Side chains at the interface of an antibody Fv and a Spirochaetota transcriptional regulator

The starting design is an antibody Fv, a paired heavy and light variable domain, set against a mostly helical patch of a transcriptional regulator from an unclassified Spirochaetota bacterium. The target sequence may be just one domain of that protein. Every structure and every effect on binding described here is predicted by computation, not measured.

Target: MKNKIMVFIIYNRAIDEEMNDLMDSLDIKYYTKWTNVTGVGTKGPNFGDHVWPGLNNVLMIVVDEKLKEDISYAIKNLREKFPAVGLKAFVLPVIDTL

Starting design: VH: EVKLLESGPGLVQPSQTLSLTCTVSGFSLAKNHMSWVRQPPGKGLEWIAAILKDGKTEYNSALKSRLSINRDTSKSQVFLKMNSLQTEDTAIYFCTRFIKMVQKFYWGPGTMVTVSS VL: DIQMTQSPPSLSASLGDKVTITCQASQDVSDYLAWYQQKPGKAPRQLIRYASGLILGTPSRFSGSGSGRDFSFSISNVASEDIASYYCLQSYSPQTFGAGTKLEIK

Here is the predicted structure of the unmutated complex.
Amino acid sequence: MKNKIMVFIIYNRAIDEEMNDLMDSLDIKYYTKWTNVTGVGTKGPNFGDHVWPGLNNVLMIVVDEKLKEDISYAIKNLREKFPAVGLKAFVLPVIDTL
Amino acid sequence: EVKLLESGPGLVQPSQTLSLTCTVSGFSLAKNHMSWVRQPPGKGLEWIAAILKDGKTEYNSALKSRLSINRDTSKSQVFLKMNSLQTEDTAIYFCTRFIKMVQKFYWGPGTMVTVSS
Amino acid sequence: DIQMTQSPPSLSASLGDKVTITCQASQDVSDYLAWYQQKPGKAPRQLIRYASGLILGTPSRFSGSGSGRDFSFSISNVASEDIASYYCLQSYSPQTFGAGTKLEIK
């Protein structure tokens, strides 16, 4: 019985390659990615239209909770490199995996 | 399941060339910074060489003239060569993996190298 | 190369004491400083990253602080399992270790 966490990372797709590098660096092999999604964050809308041309990606991973702090440091590092880019991570407990 | 395992000759003679291999698993060498650290018996830790994920190499300036670090990413192996061995080169040699974005290190168990006539 | 001056070279402490080890860098290394514990015959174990961030599994009685050139590492409530050598490592570029501190329990 391992404690798992689910992490949703919502980010401007402009840093998608850096996000892939983050996954590789932490040995996170399995994830689901939604690409070219719309949303509104604290840095404004991303609607992919003429007025608000940005788009987000969402990356979802399920990992051992032991990786939580490593992911936190990696997100912090990425946010510091790209301070103008929207980037937010949400960590949820996973009760079970079927 | 990140693993690093050093291997080497154990005993070598002065003036010979040391050849060490670090075999890794659980990650890609092409995407990782790797280094060698040594520790003479009863003494402190000394970083000696690195090969970065982009293939660039770095060396301890005091040892640079005697060192060469290389890798074979297809075999998951990192190599260290040190020529002109002296008895002062007797040490445990460790292979390390460095994840720079999170400042985290993985260490192998080390391999003992004795330089003696 | 960046020099790391670590002091003291050895410490003797009683169980329950607080001990402090320092490292001074010859140049600004920001917060790229790690602390290690090494027991005889074992590979070093990383305790701290980014000068103050505990690695998972590091007991909370260990702490680190500092940035730039001056760094401290402390063990509160020293326990018998803390008998080891301790090293700082700057990872700014290229990596260099402090000379180490041997901790003994009276």
């Amino acid at each position: 019985m391992k404690n798992k966490i689910m992490v949703f990372i919502i980010y401007n797709r402009a840093i998608d390659e850096e996000m892939n590098d983050l996954m590789d660096s932490l040995d996170i092999k399995y994830y689901t990615k939604w690409t070219n999604v719309t949303g509104v964050g604290t840095k404004g809308p991303n609607f992919g239209d003429h007025v608000w041309p940005g788009l987000n990606n969402v990356l979802m991973i399920v990992v051992d909770e032991k990786l939580k702090e490593d992911i936190s440091y990696a997100i912090k590092n990425l946010r510091e490199k790209f301070p103008a880019v929207g980037l937010k991570a949400f960590v949820l407990p996973v009760i079970d995996t079927l | 399941e990140v693993k690093l395992l050093e291997s080497g000759p154990g005993l070598v003679q002065p003036s010979q060339t040391l050849s060490l291999t670090c075999t890794v698993s659980g990650f890609s060498l092409a995407k990782n910074h790797m280094s060698w650290v040594r520790q003479p018996p009863g003494k402190g830790l000394e970083w000696i060489a690195a090969i970065l994920k982009d293939g660039k190499t770095e060396y301890n300036s005091a040892l640079k003239s005697r060192l060469s670090i290389n890798r074979d990413t297809s075999k998951s192996q990192v190599f260290l060569k040190m020529n002109s061995l002296q008895t002062e080169d007797t040490a445990i040699y460790f292979c390390t993996r460095f994840i720079k974005m999170v400042q985290k290190f993985y260490w192998g168990p080390g391999t003992m190298v004795t330089v003696s006539s | 190369d960046i020099q790391m001056t670590q002091s003291p070279p050895s410490l003797s402490a009683s169980l329950g004491d607080k001990v402090t080890i320092t490292c001074q860098a010859s140049q600004d290394v920001s917060d790229y400083l790690a602390w290690y514990q090494q027991k005889p015959g074992k590979a070093p174990r990383q305790l701290i990253r980014y000068a103050s961030g505990l690695i998972l599994g590091t007991p909370s009685r260990f702490s680190g602080s500092g940035s730039g050139r001056d760094f401290s590492f402390s063990i509160s409530n020293v326990a018998s399992e803390d008998i080891a050598s301790y090293y700082c490592l700057q990872s700014y570029s290229p990596q260099t270790f402090g000379a180490g501190t041997k901790l003994e329990i009276k």

Numbering runs sequentially along each chain shown, rather than by an antibody convention. Heavy and light residues belong to the binder.

The heavy chain meets two stretches of the target. On the first, heavy Lys31 in CDR-H1 packs against target Asp24 and forms a salt bridge with it. In CDR-H3, heavy Arg97 hydrogen-bonds to the backbone of target Ser25 and pairs with Asp27 in the adjoining loop, while heavy Ile99 rests on Ser25. Two further CDR-H3 residues span both stretches: heavy Met101 touches target Leu22, Ser25 and Ala74, and heavy Val102 touches target Leu26, Asp70, Tyr73 and Ala74.

On the second stretch, target Asp70 forms salt bridges with heavy Lys104 and with light Arg49, a framework residue that also packs on Asp70 and Tyr73. From CDR-L2, light Tyr50 lies against target Tyr73 and light Leu56 against target Lys66. Each variant is made from, and compared with, the best design so far, called the parent.

1. Heavy F27W, heavy K104T and light G53W together are strongly disfavored by the calculation. In the parent, heavy Phe27 only grazes target Asp27 and light Gly53 only grazes target Tyr73. The variant puts the bulkiest side chain at both margins and removes the charge that heavy Lys104 offers target Asp70. Crowding or the missing charge could be responsible, but no reliable bound arrangement emerges in which to check.

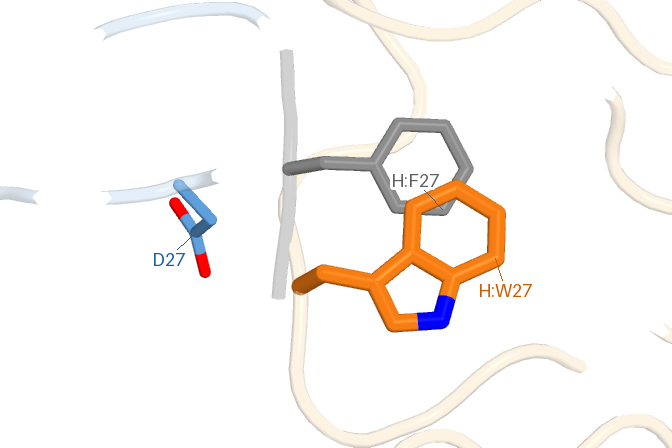
Heavy F27W near target Asp27, with the old side chain gray, the new one orange and target residues blue, as in all the close-ups. These views use one predicted model apiece and draw its polar contacts as dashes; the description keeps to bonds found in a majority of the models.

2. With heavy Y106N, light Y50K and light L56G, the modelled interface deteriorates. Light Lys50 still packs on target Tyr73 and adds a hydrogen bond to Asn77. Light Gly56, lacking a side chain, gives up target Lys66 and merely brushes Glu69, and heavy position 106 loses its faint touch on target Asp27. Heavy Met101 gains target Asp21, but heavy Lys31 no longer packs on target Asp24, nor heavy Val102 on Asp70, and heavy Arg97 loses its bond to Ser25. These scattered losses seem to outweigh the gains.

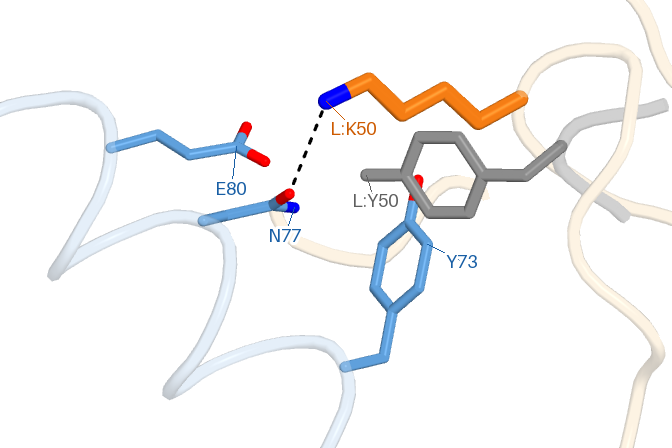
Light Y50K with target Tyr73, Asn77 and Glu80.

3. The combination of heavy G26A, heavy R97Y and light G53P comes out behind in the prediction. Neutral heavy Tyr97 hardly reaches target Ser25 and keeps neither of the arginine's polar bonds. Heavy Lys31 and Asn32 pick up hydrogen bonds to Ser25, but nothing replaces the salt bridge to target Asp27, which heavy Ala26 only skims, as glycine did. Light Pro53 packs on target Tyr73, while light Arg49 stops packing on Asp70. The lost charge pair is a plausible cause, though it is not tested alone here.

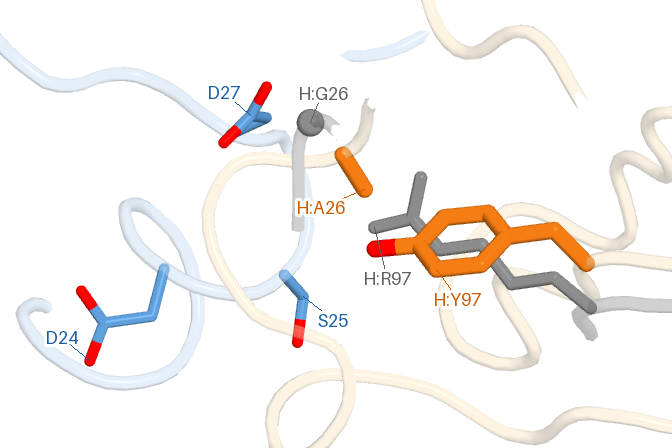
Heavy R97Y and G26A with target Asp24, Ser25 and Asp27.

4. Heavy R97N on its own is inferior by the score. Asparagine is polar but short and uncharged, and it makes no lasting contact where arginine engages both target Asp27 and the Ser25 backbone. Heavy Met101 also shifts from target Ser25 toward Asn77. As the only replacement, this one carries the blame, and the likely reason is that the site calls for arginine's reach and positive charge.

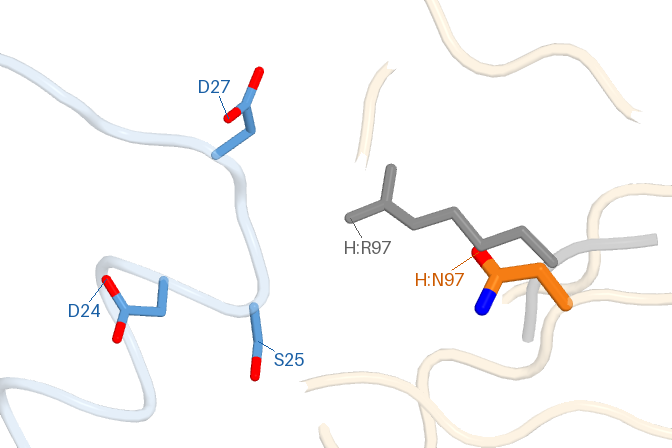
Heavy R97N with target Asp24, Ser25 and Asp27.

5. A variant carrying heavy V102F, light Y50T and light L56N falls far behind in the prediction. The calculation cannot place it on the target with confidence, so only the old contacts are available. Heavy Val102 sits among target Leu26, Asp70, Tyr73 and Ala74, where a rigid ring may not fit. The light replacements take away the ring lying on target Tyr73 and the nonpolar side chain lying on Lys66. Any of these could contribute.

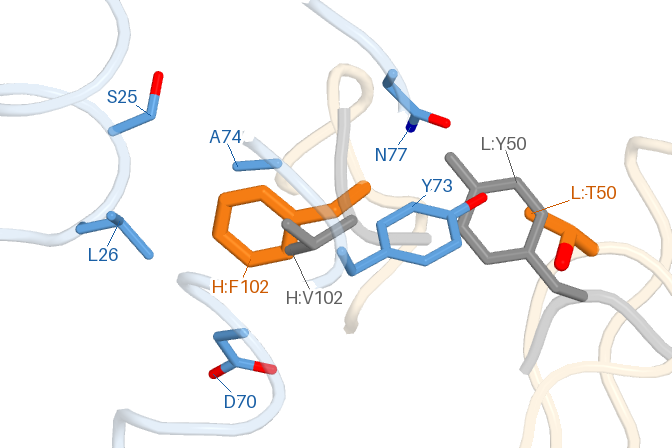
Heavy V102F and light Y50T with target Ser25, Leu26, Asp70, Tyr73, Ala74 and Asn77.

6. Heavy M101I, heavy V102I and light I55M are together favored by the calculation. Heavy Ile102 keeps all of valine's partners with one more carbon, and may fill the space more snugly. Heavy Ile101 leaves methionine's partners, target Leu22, Ser25 and Ala74, to pack on Asn77 and hydrogen-bond to it through the binder's backbone. Light position 55 has no steady contact before or after. The credit cannot be divided, and all three replacements enter the new parent, in which light Tyr50 also hydrogen-bonds to target Asn77.

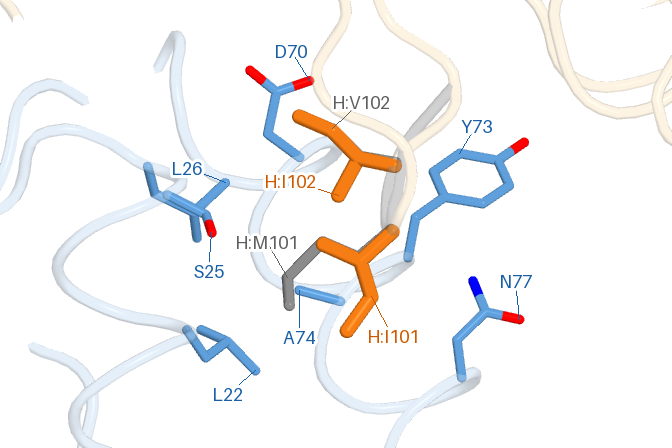
Heavy V102I and M101I with target Leu22, Ser25, Leu26, Asp70, Tyr73, Ala74 and Asn77.

7. The modelled interface deteriorates sharply with heavy F27Y, heavy I101A and light Y50E. Heavy Ala101 only brushes target Leu22, Ser25, Ala74 and Asn77, losing isoleucine's packing and backbone bond. Light Glu50 packs on and hydrogen-bonds to target Tyr73 but lets go of Asn77. Heavy Tyr27 makes firmer contact with target Asp27. Both chains thus release Asn77, which may explain much of the decline.

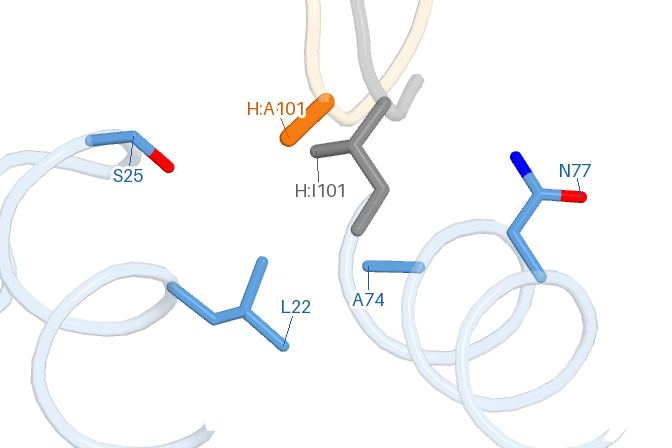
Heavy I101A with target Leu22, Ser25, Ala74 and Asn77.

8. Heavy I101Y, heavy I102W and light L56W yield a variant that is far inferior by the score. No trustworthy complex is predicted. Large aromatic rings replace the aliphatic side chains that meet target Asn77, the surface around Leu26 and Ala74, and Lys66. A helix face may leave too little room for them, particularly at two adjacent CDR-H3 positions, although this remains an inference.

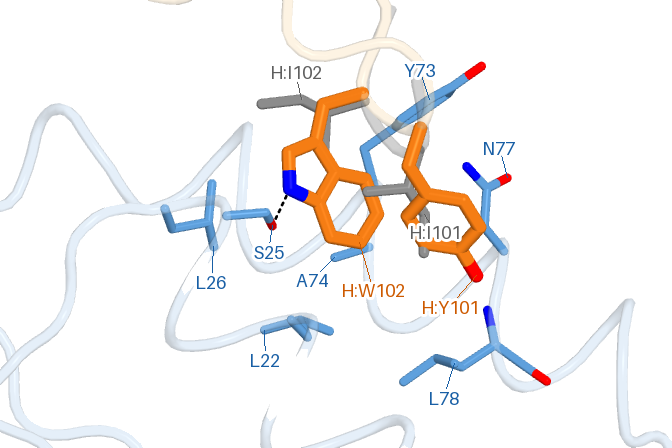
Heavy I102W and I101Y with target Leu22, Ser25, Leu26, Tyr73, Ala74, Asn77 and Leu78.

9. The calculation strongly disfavors heavy F27Q, heavy I99F and light Y50F. Light Phe50 keeps the ring on target Tyr73, but has no hydroxyl to bond with Asn77. Heavy Gln27 packs on target Asp27, heavy Phe99 stays on Ser25, and heavy Ile101 gains Ala74. Meanwhile heavy Arg97, though unchanged, loses both its polar bonds, perhaps displaced by the new residues nearby. A replacement can disturb contacts other than its own.

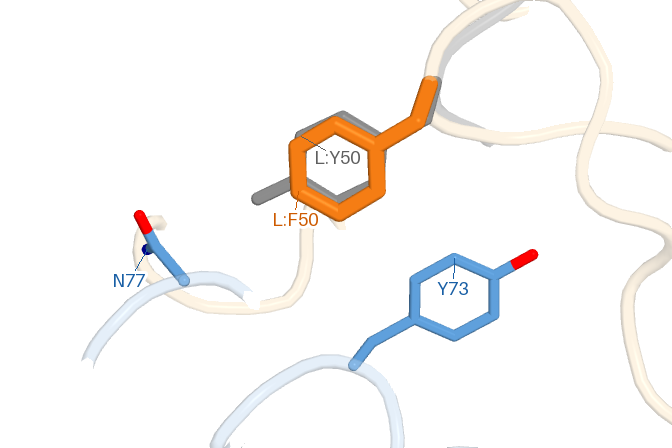
Light Y50F with target Tyr73 and Asn77.

10. The single replacement heavy K104R comes out behind in the prediction. Lysine and arginine both form the salt bridge to target Asp70, so the contacts do not explain the difference. Possibly the broad guanidinium group fits less well at an aspartate already shared with light Arg49. Conserving charge does not guarantee an equivalent residue.

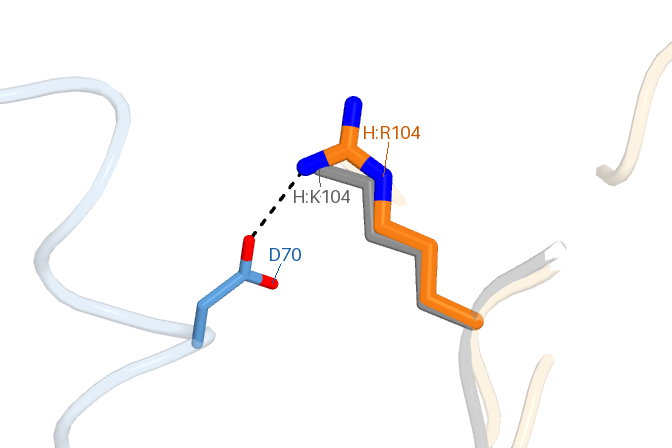
Heavy K104R with target Asp70.

11. Heavy F27G, heavy R97A and heavy I102F are, as a set, far inferior by the score. The binding geometry is too uncertain to read new contacts from. Glycine removes the CDR-H1 ring near target Asp27, and alanine cannot reproduce arginine's bonds to Asp27 and Ser25. Phenylalanine again puts a ring at heavy position 102, against target Leu26 and Ala74, as in variant 5, but here too it is only one suspect among several.

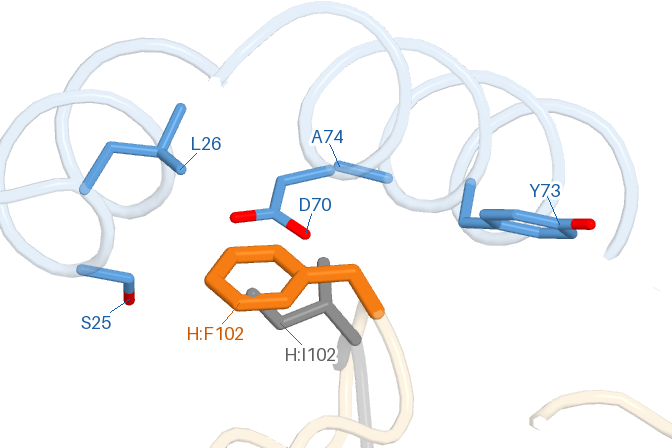
Heavy I102F with target Ser25, Leu26, Asp70, Tyr73 and Ala74.

12. Light V29I leaves the prediction essentially level with the parent. Neither side chain at this CDR-L1 position makes steady contact with the target, and an extra carbon away from the interface appears to matter little. The parent keeps its valine.

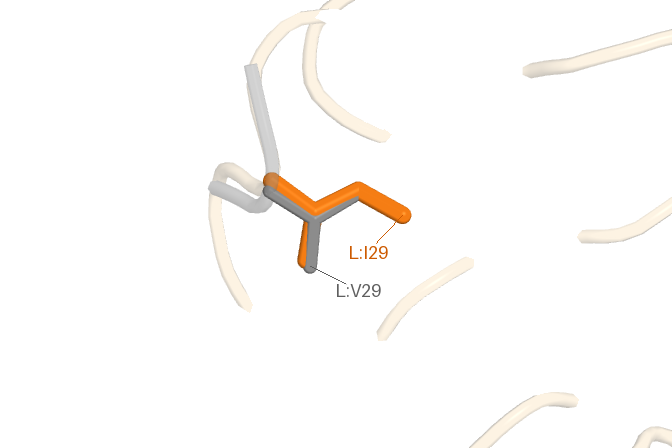
Light V29I, with no target residue close enough to be drawn.

13. Light Y32K is superior by the score. This position also lies in CDR-L1, and neither tyrosine nor lysine holds a target contact, so direct interactions do not account for the gain. Longer-range attraction to the target's acidic patch, or an effect on neighboring loops, is conceivable. The variant becomes the parent.

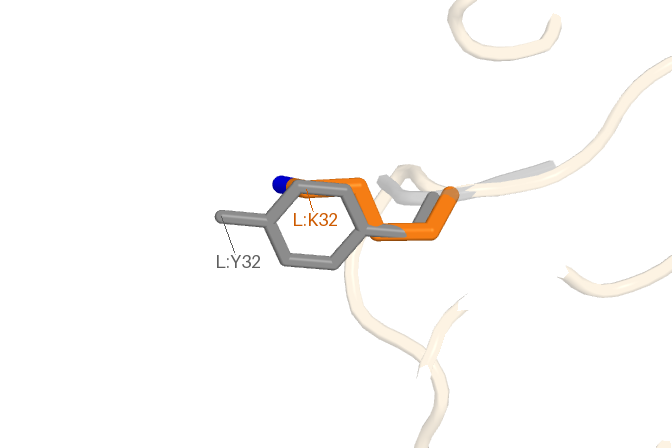
Light Y32K, with no target residue close enough to be drawn.

14. With heavy R97H, light Y50D and light L56M, the design lands far behind in the prediction. Light Asp50 stays on target Tyr73 and trades the Asn77 hydrogen bond for a salt bridge with Lys76. Light Met56 packs on target Lys66 as leucine does, and heavy Ile101 gains Ala74. Heavy His97, shorter than arginine and usually neutral, loses target Asp27. The new charge pair apparently does not make up for the bonds surrendered.

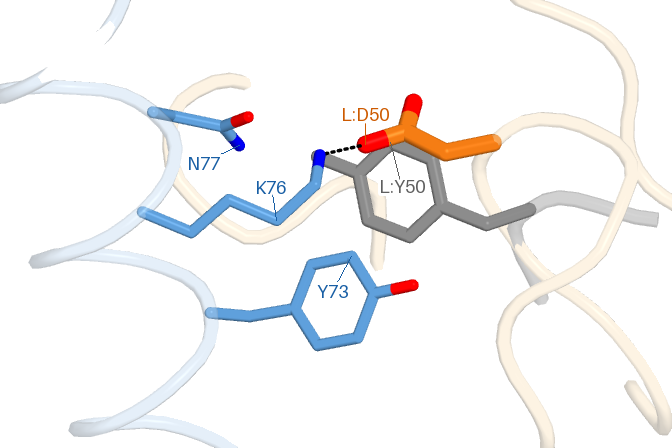
Light Y50D with target Tyr73, Lys76 and Asn77.

15. The modelled interface improves with heavy I99V, heavy Q103L and light S91T. Heavy Val99 packs on target Ser25 just as isoleucine does. Heavy position 103 in CDR-H3 and light position 91 in CDR-L3 have no steady target contact in either form. The contacts therefore offer no explanation, though the loops may be better supported from within. All three replacements pass into the new parent.

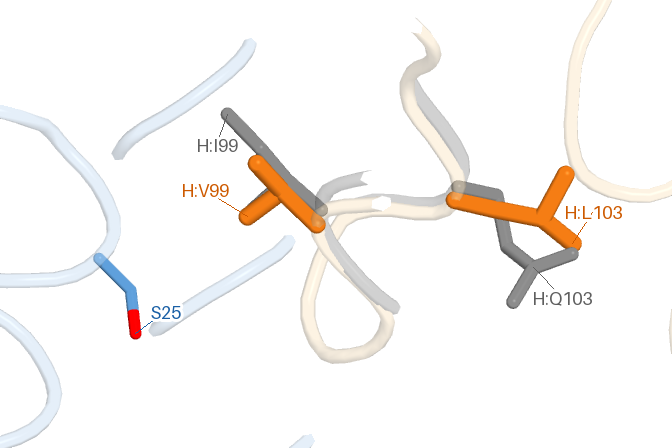
Heavy I99V and Q103L with target Ser25.

16. Heavy R97Q, heavy I101V and light Y50L are heavily disfavored by the calculation. It finds no dependable placement for the Fv. Glutamine lacks the charge for target Asp27, valine offers less surface to Asn77, and leucine has neither the ring that meets Tyr73 nor the hydroxyl for Asn77. Each change looks moderate, but together they may loosen the hold on both stretches of the target.

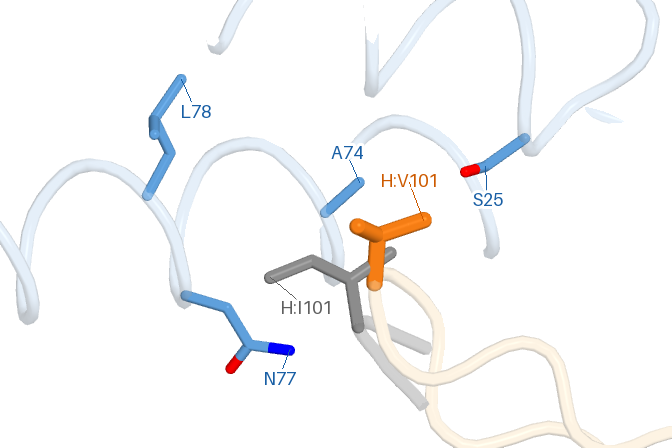
Heavy I101V with target Ser25, Ala74, Asn77 and Leu78.

17. Heavy G26K, heavy R97Q and heavy I101D prove inferior by the score. Heavy Lys26 and Gln97 make no lasting contacts, so the added lysine does not take over the salt bridge to target Asp27. Heavy Asp101 keeps the backbone bond to target Asn77, which needs no particular side chain, but packs on Leu22 instead, bringing a charge against a nonpolar residue. Heavy Asn32 packs on and bonds to target Ser25 as heavy Val99 leaves it, without rescuing the variant.

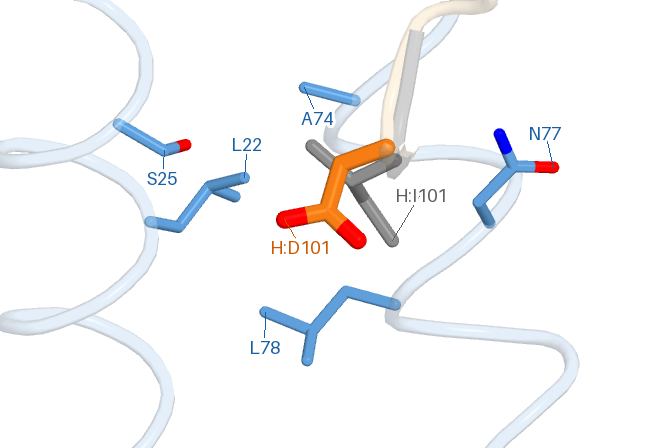
Heavy I101D with target Leu22, Ser25, Ala74, Asn77 and Leu78.

18. Under heavy Y106F, light G53T and light L56I, the modelled interface deteriorates greatly. Heavy Phe106 still just grazes target Asp27, and light Ile56 still packs on Lys66. Light Thr53 packs on and hydrogen-bonds to target Tyr73, which glycine scarcely reaches, while light Arg49 loses its packing on that ring. Threonine may displace the arginine or strain a backbone suited to glycine, but the contacts alone do not explain so large a drop.

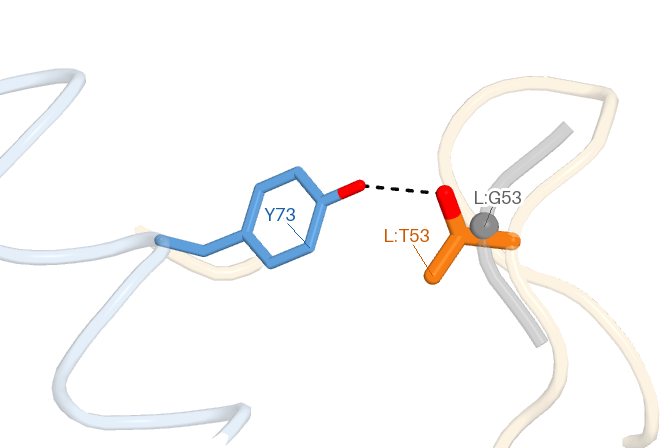
Light G53T with target Tyr73.

The best design overall is variant 15. It carries heavy I99V, M101I, V102I and Q103L with light Y32K, I55M and S91T. It comes out far ahead of the start in the prediction, and its interface is modelled with confidence.

Final design: VH: EVKLLESGPGLVQPSQTLSLTCTVSGFSLAKNHMSWVRQPPGKGLEWIAAILKDGKTEYNSALKSRLSINRDTSKSQVFLKMNSLQTEDTAIYFCTRFVKIILKFYWGPGTMVTVSS VL: DIQMTQSPPSLSASLGDKVTITCQASQDVSDKLAWYQQKPGKAPRQLIRYASGLMLGTPSRFSGSGSGRDFSFSISNVASEDIASYYCLQTYSPQTFGAGTKLEIK

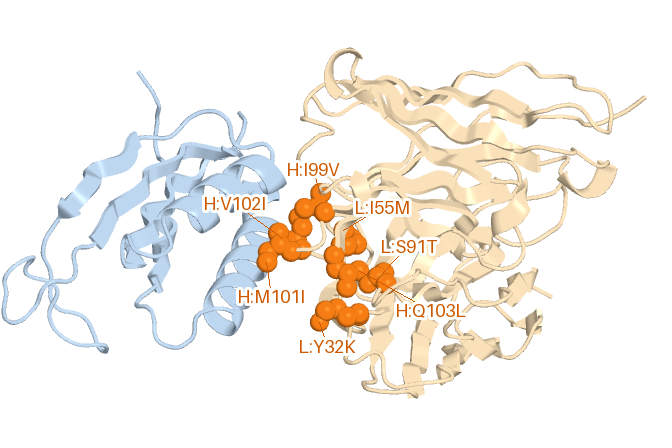
The whole final complex, with the target pale blue, the binder pale orange and the side chains that differ from the start as orange spheres.

The predictions favor a binder that meets this target's aspartates with positive charges: heavy Lys31 at Asp24, heavy Arg97 at Asp27, and heavy Lys104 with light Arg49 at Asp70. Single replacements support arginine over asparagine at heavy 97, where it also bonds to the target Ser25 backbone, and lysine over arginine at heavy 104. Heavy Lys31 and light Arg49 are never varied.

Between the charges, the predictions favor medium-sized aliphatic side chains: heavy Val99 on target Ser25, heavy Ile101 on Asn77, and heavy Ile102 against Leu26, Asp70, Tyr73 and Ala74. Light Tyr50 supplies a ring for target Tyr73 and a hydroxyl for Asn77, and light Leu56 covers Lys66. Away from direct contact, light Lys32 is also favored.

The changes to avoid, on these predictions, are removing the charge at heavy 97, putting aromatic rings at heavy 99, 101 or 102, shrinking or charging heavy 101, and replacing light Gly53, Tyr50 or Leu56. Apart from heavy 97, these cautions rest on combined replacements and are less certain. A new hydrogen bond or salt bridge is repeatedly not enough when established contacts are lost with it.